# Minibinder mutations against a HEPN domain-containing protein

The target is a HEPN domain-containing protein from Gammaproteobacteria.

Target sequence: MGRSKEDWMTREALQDMHEWIDENYGEGAIEEGSKEWSEAARAYEEYCDNMQQQHEDDLSREEYEYYLFMNSKEADATFYRDILELKVMLNSISNMTYNQTFLKMVFAHAVTILEVYLEDATKSLILSSNTYLSNTIKNVKPFSDSTFKLSEIALEADGIKKFVINKMSDNLFHNIPKALNTLSGILDRKINVASADVCLITSIRHDVVHRNGKNKDGAQIEITFSFVDNALEKIEKFVSALDQEIADPL

Starting binder: MYNLTVEQLEHILSVLAFNKEETKRVFKGSGDPGVQLYIRQLDEAYDAVEEALEYVKARDKANGQ

This is the structural model for those sequences.
């Protein structure tokens, strides 16, 4: 036996193990000290490890959602700070060894900053207003066209806002048209922001990572300082326009 | 990279690490050799920058910074 179970178990933990074994194998079905008991004890240890991991995952999610709620009005400030810092980094790497890797990394990170902004802005709108929550339920898939069990909603400690936030797909914010349609549904109005430049940029980010910087024809995509600098400017212009559309009351 | 400050090098390391984790999340389950090559390139760059950071820290300490 590696580390003994008694080395890490309290009297209460040993009682919990016995109760779990009785529930899962039957009362008195396994004699203490037997091979079957040792196997049951290992199964209990695995069950406890899985439950601890689930608890830690739940705490991480709750902390993230609380952070979003407390900082719901700061998505734009965070974006402009992060994009400025990335512009500074771009200038610092221009002559370094690994130049192509660093330029690819800065470019990919610029798209990540954009996608994080879209997620933060979207979820913050929903959390900030019962009107925006109602619009989301009415207009945005899957909420607008799917059936959900009352138990999924009623057991949420923070109510339907938390349910809606948790049901939003992470992949939504990697698709600029879908992200804009979602925002339009939340606001219950059409968003008129030119998106062609950022749609192209996100497509190129996919090729930079997925095809090792080659397009579908196998030709190397050269990532230059000028290309990355221009991408940062276009992302910033898009966010500035979108920010004004979100902030403008009807 | 040896002409950069400790703060600049630490920022580059932070973004490399964050970009690696985001790449793993965005392309989760793809199994694509291109994604794995990109991640390896990020790891190689990270190791190079980390080595440069240790050198610059030691040089700054020797110069009384």
């Amino acid at each position: 036996m590696g580390r003994s179970k008694e080395d890490w178990m309290t009297r209460e933990a040993l009682q919990d193990m016995h109760e779990w074994i009785d529930e899962n194998y039957g009362e008195g079905a396994i004699e203490e000290g037997s091979k079957e008991w040792s196997e049951a004890a290992r199964a209990y240890e695995e069950y406890c490890d899985n439950m601890q991991q689930q608890h830690e995952d739940d705490l991480s999610r709750e902390e993230y959602e609380y952070y979003l709620f407390m900082n719901s009005k700061e998505a734009d400030a965070t974006f402009y700070r992060d994009i400025l810092e990335l512009k500074v980094m771009l200038n610092s790497i221009s002559n370094m060894t690994y130049n192509q890797t660093f330029l690819k990394m800065v470019f990919a990170h610029a798209v990540t900053i954009l996608e994080v902004y879209l997620e933060d802005a979207t979820k913050s709108l929903i959390l900030s207003s019962n009107t925006y929550l109602s619009n989301t339920i009415k207009n945005v898939k899957p909420f607008s066209d799917s059936t959900f069990k009352l138990s999924e909603i009623a057991l949420e400690a923070d109510g339907i806002k938390k349910f809606v936030i948790n049901k939003m797909s992470d992949n939504l914010f990697h698709n600029i048209p879908k992200a804009l349609n979602t925002l339009s549904g939340i606001l219950d109005r059409k968003i008129n922001v030119a998106s062609a430049d950022v749609c192209l940029i996100t497509s190129i980010r996919h090729d930079v990572v997925h095809r090792n910087g080659k397009n579908k024809d196998g030709a190397q995509i050269e990532i230059t300082f000028s290309f990355v600098d221009n991408a940062l400017e276009k992302i910033e212009k898009f966010v500035s326009a979108l920010d004004q559309e979100i902030a403008d009351p009807l | 990279m040896y002409n950069l400050t400790v703060e600049q090098l630490e920022h580059i390391l932070s973004v490399l690490a964050f970009n690696k984790e985001e790449t793993k999340r965005v392309f989760k389950g793809s199994g694509d050799p291109g994604v794995q090559l990109y991640i390896r390139q990020l790891d190689e760059a990270y190791d190079a920058v980390e080595e440069a950071l240790e050198y610059v820290k030691a040089r700054d300490k020797a110069n009384g910074q």

All structures, and every verdict on whether a mutation strengthens, weakens or preserves binding, are computed rather than measured.

## 1. F27L

The F27L mutant is predicted to bind more weakly than the starting design. In binder helix 1, Phe27 rests against target His206, Val209 and His210, whereas the smaller leucine reaches only His210. The starting design remains the current lead.

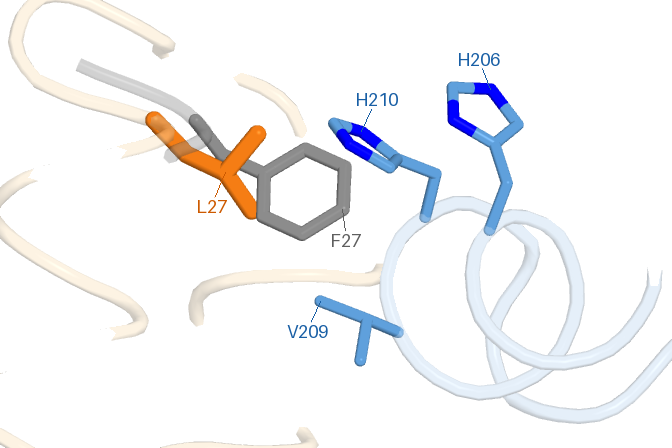
F27L beside target His206, Val209 and His210, with the old side chain gray, the new one orange and target residues blue. Only one of the repeated predictions is pictured each time, with dashes for its possible hydrogen bonds; some don't hold up in repeat predictions, and the text doesn't count them.

## 2. F18L

F18L, in helix 1, outperforms the current lead in silico and is carried forward. Both side chains lie against target His109, so the contacts do not explain the gain; a smaller residue may simply fit more easily.

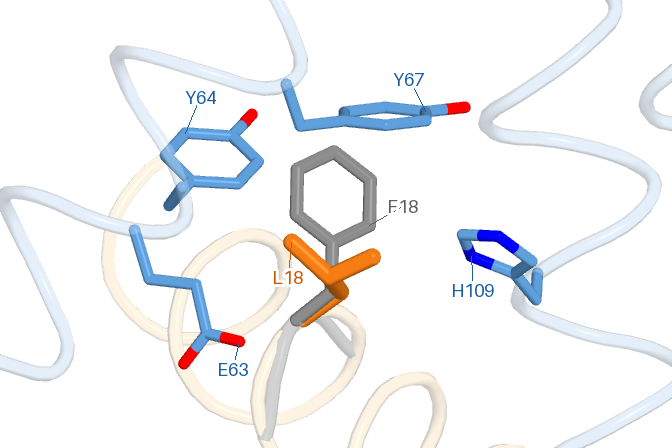
F18L near target Glu63, Tyr67 and His109, with the old binder overlaid on the new pose.

## 3. H11Y and L18Y

With H11Y and L18Y, predicted affinity is lower. Binder Tyr11 keeps the histidine's contacts with target Glu85 and Met89, while Tyr18 touches target Thr112 as well as His109, and the binder shifts. Restoring a ring at position 18 may be unfavorable, but neither mutation is tested alone.

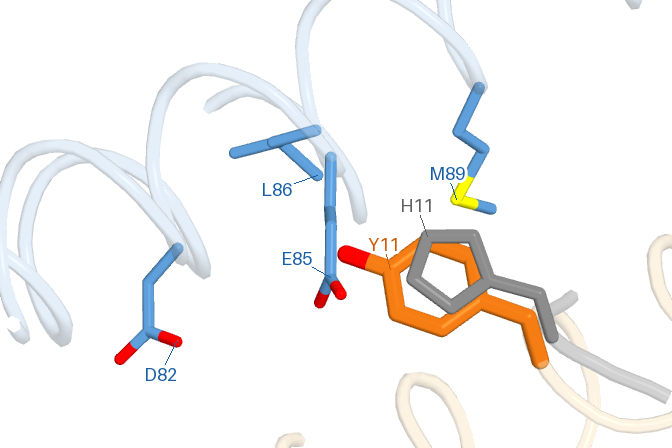
H11Y beside target Glu85 and Met89.

## 4. Q8E and E22T

The mutant combining Q8E and E22T in helix 1 is predicted to bind much more tightly and becomes the current lead. Binder Glu22 sits near the like-charged target Glu115; threonine removes that likely repulsion, hydrogen-bonds to target His109 and touches Val116. Binder Glu8 settles against target Ser92, which glutamine only grazes. The pose shifts, and binder Asn3 gains a hydrogen bond to the target's Asn95 backbone. Either mutation, or both, could be responsible.

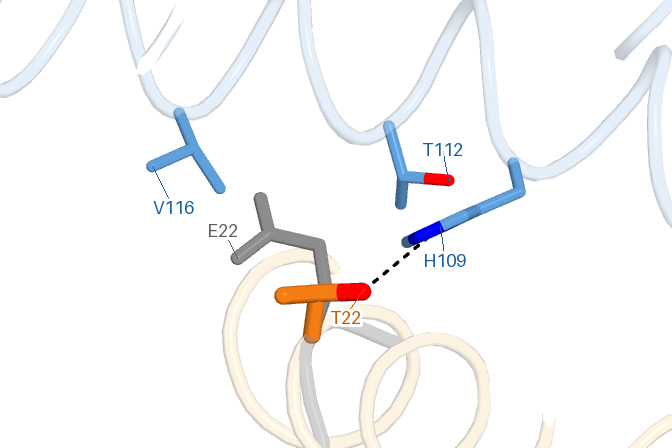
E22T near target His109, Thr112 and Val116, with the old binder overlaid on the new pose.

## 5. T22L and G34A

T22L with G34A is predicted to be tolerated, leaving the current lead unchanged. Binder Leu22 keeps target Val116 but loses His109, while Ala34 in helix 2 meets target His210. The threonine's hydrogen bond may be dispensable, or the alanine may compensate.

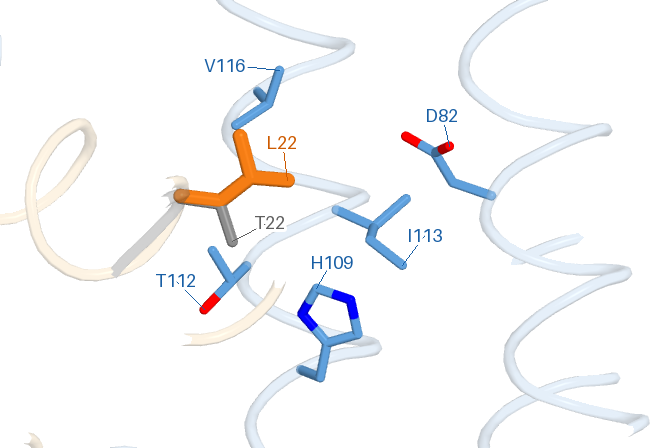
T22L beside target His109, Thr112 and Val116.

## 6. V15K

V15K, in helix 1, is predicted to be highly damaging. Lysine retains the valine's contacts with target Glu85 and Met89 and adds a salt bridge to Glu85, but binder Glu8, Leu18 and Arg25 lose packing. A long, charged side chain probably fits poorly beside the methionine.

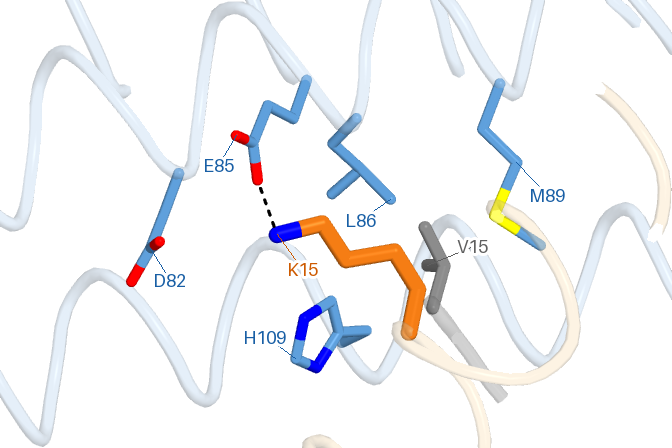
V15K beside target Glu85 and Met89.

## 7. N19Y

N19Y underperforms the current lead in silico. In helix 1, binder Asn19 hydrogen-bonds to the backbone of target Met105 and touches His109. Tyrosine lies against both residues without that bond, suggesting that bulk cannot replace a well-placed amide.

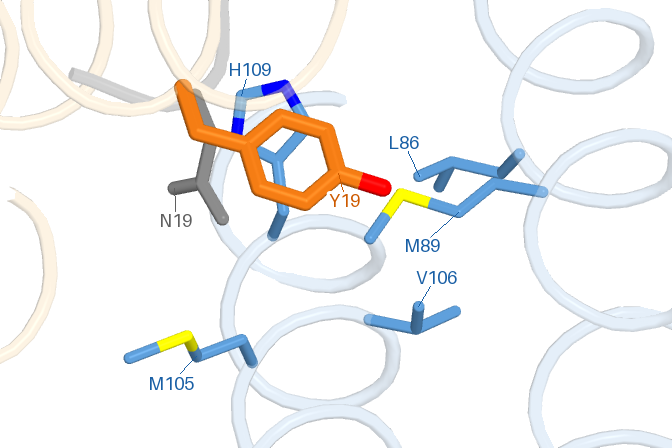
N19Y beside target Met105 and His109.

## 8. E8D and N19E

Predicted affinity is far lower with E8D and N19E. The binder's shorter Asp8 scarcely reaches target Ser92. Binder Glu19 trades the backbone bond for hydrogen bonds to target His109 and Thr112, and the pose moves, separating binder Asn3 from target Asn95. The new bonds apparently do not offset these losses.

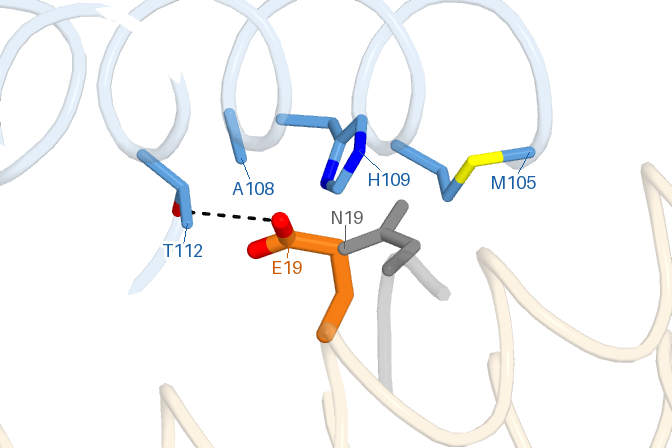
N19E among target Met105, Ala108, His109 and Thr112.

## 9. L18Q and R25M

L18Q with R25M leaves predicted affinity about the same, and the current lead stays. Binder Gln18 keeps target His109 and adds a hydrogen bond to Asp82. Further along helix 1, Met25 still touches target Val116 but gives up the arginine's hydrogen bond to Tyr67 and salt bridges to Glu119 and Asp120. Those links may matter little, or the glutamine may make up for them.

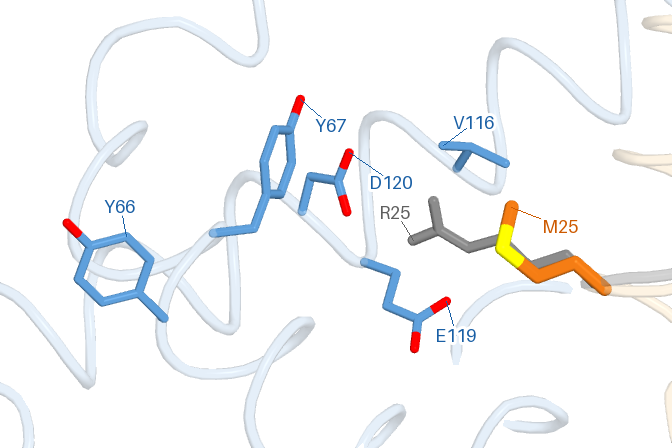
R25M near target Tyr67, Val116, Glu119 and Asp120.

## 10. M1R

The M1R mutant is predicted to bind far more weakly. At the binder's N-terminus, Met1 nestles against target Met96 and Phe102, whereas arginine finds no stable partner. This hydrophobic patch seems ill suited to a charge.

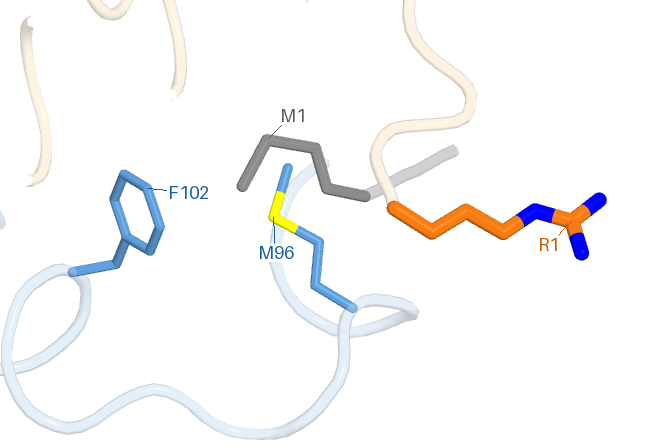
M1R near target Met96 and Phe102.

## 11. M1E and V26L

Together, M1E and V26L underperform in silico. Binder Glu1 keeps target Met96 but loses Phe102, again suggesting a preference for a nonpolar residue. In helix 1, Leu26 adds contacts with target Glu115 and Val116 but lacks the valine's backbone hydrogen bond to His174. The two effects cannot be separated.

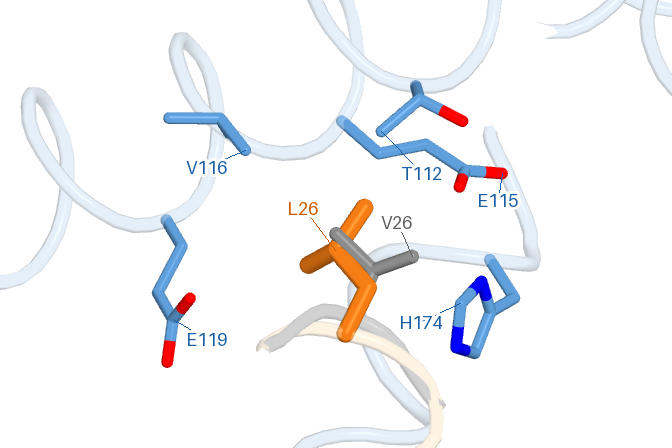
V26L among target Thr112, Glu115, Val116 and His174.

## 12. D32L

D32L sharply lowers predicted affinity. From the loop between the binder's helices, Asp32 hydrogen-bonds to target His210; leucine touches the ring but cannot make that bond. Distant contacts from binder Asn3, Glu8 and His11 also disappear, so the aspartate may help seat the whole binder.

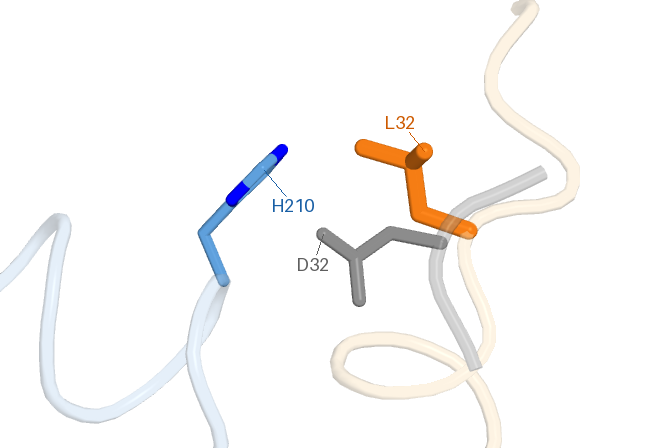
D32L beside target His210, with the old binder overlaid on the new pose.

## 13. F27D

F27D is predicted to be tolerated, though it is not carried forward. Aspartate loses the ring's contacts with target His174, Arg205 and His210, while binder Lys28 gains a possibly compensating salt bridge to target Glu119. F27L was tried on an earlier design, so the two substitutions establish no simple size rule.

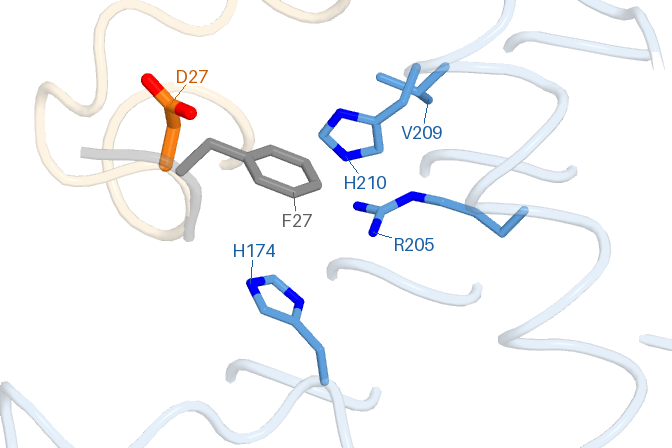
F27D near target His174, Arg205 and His210.

## 14. L4F and N19I

The pair L4F and N19I is predicted to be very damaging. In the binder's N-terminal loop, Phe4 keeps the leucine's contact with target Met96 and reaches Ser92, which binder Glu8 lets go. Binder Ile19 cannot hydrogen-bond to the target's Met105 backbone. Crowding near the terminus and the missing bond are both plausible causes.

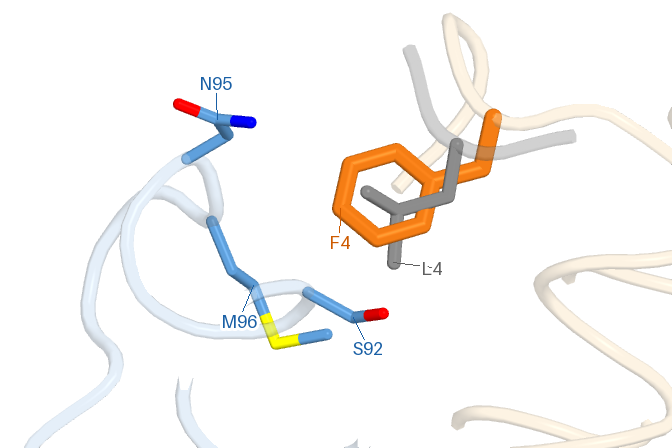
L4F beside target Ser92, Asn95 and Met96.

## 15. N19T and Y38K

With N19T and Y38K, the binder is predicted to bind much more weakly. Binder Thr19 touches target His109 but misses the Met105 backbone. In helix 2, Tyr38 covers target Met105, Ala108 and Val209; lysine keeps only Val209 and hydrogen-bonds to the Val208 backbone. Lost nonpolar packing may compound the change at position 19.

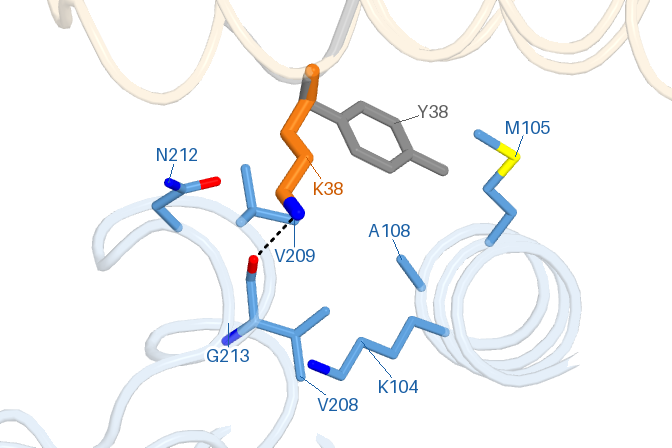
Y38K among target Met105, Ala108, Val208 and Val209.

## 16. E8T and L37Y

E8T with L37Y greatly underperforms the current lead in silico. Binder Thr8 only brushes target Ser92, while Tyr37 in helix 2 touches target Asn212 as leucine does. The pose shifts and binder Asn3 loses its hydrogen bond, echoing the mutant containing E8D. This hints at position 8 without isolating it.

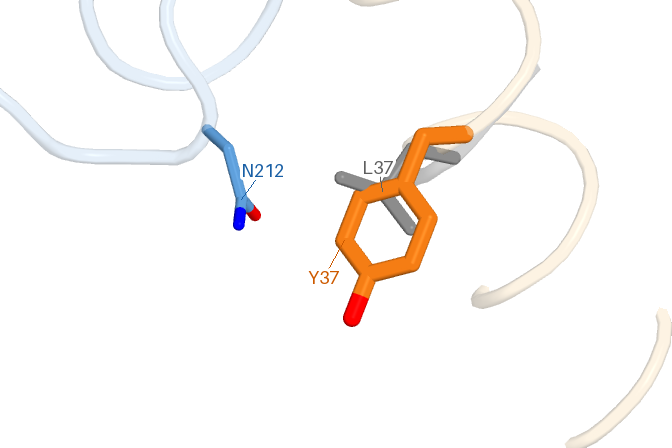
L37Y beside target Asn212.

## The final design and what the target favors

The best design is mutant 4, which carries Q8E, F18L and E22T. It is predicted to bind far more tightly than the start, and its interface is modelled with confidence.

Final binder: MYNLTVEELEHILSVLALNKETTKRVFKGSGDPGVQLYIRQLDEAYDAVEEALEYVKARDKANGQ

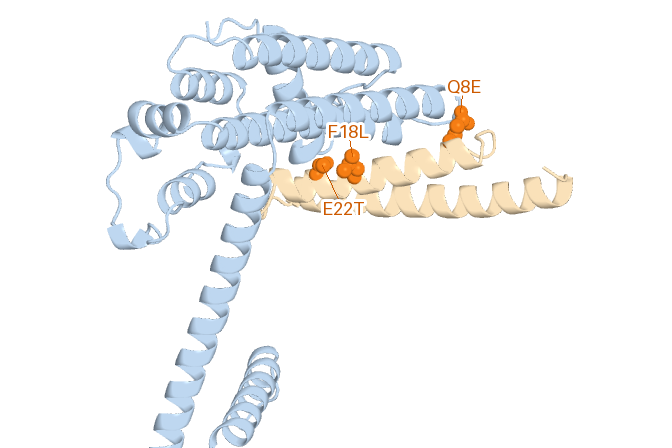
The final complex, with the target pale blue, the binder pale orange and side chains that differ from the start as orange spheres.

The predictions favor hydrophobic side chains over the target's nonpolar surface: binder Met1 on target Met96 and Phe102, a compact Val15 on target Met89, and probably Tyr38 across target Met105, Ala108 and Val209. At binder position 18, leucine is preferred to phenylalanine.

They also favor short polar residues that hydrogen-bond, notably binder Asn19 to the target's Met105 backbone and binder Asp32 to target His210. Glutamate at binder position 8 and an uncharged residue at 22 are favored together, while positions 25 and 27 appear more forgiving in the final design.

The changes to avoid, by these predictions, are charges at binder positions 1 and 15, replacements for Asn19, a nonpolar residue at 32, and probably shorter side chains at 8. A new salt bridge or hydrogen bond is no guarantee of higher predicted affinity when contacts are lost elsewhere.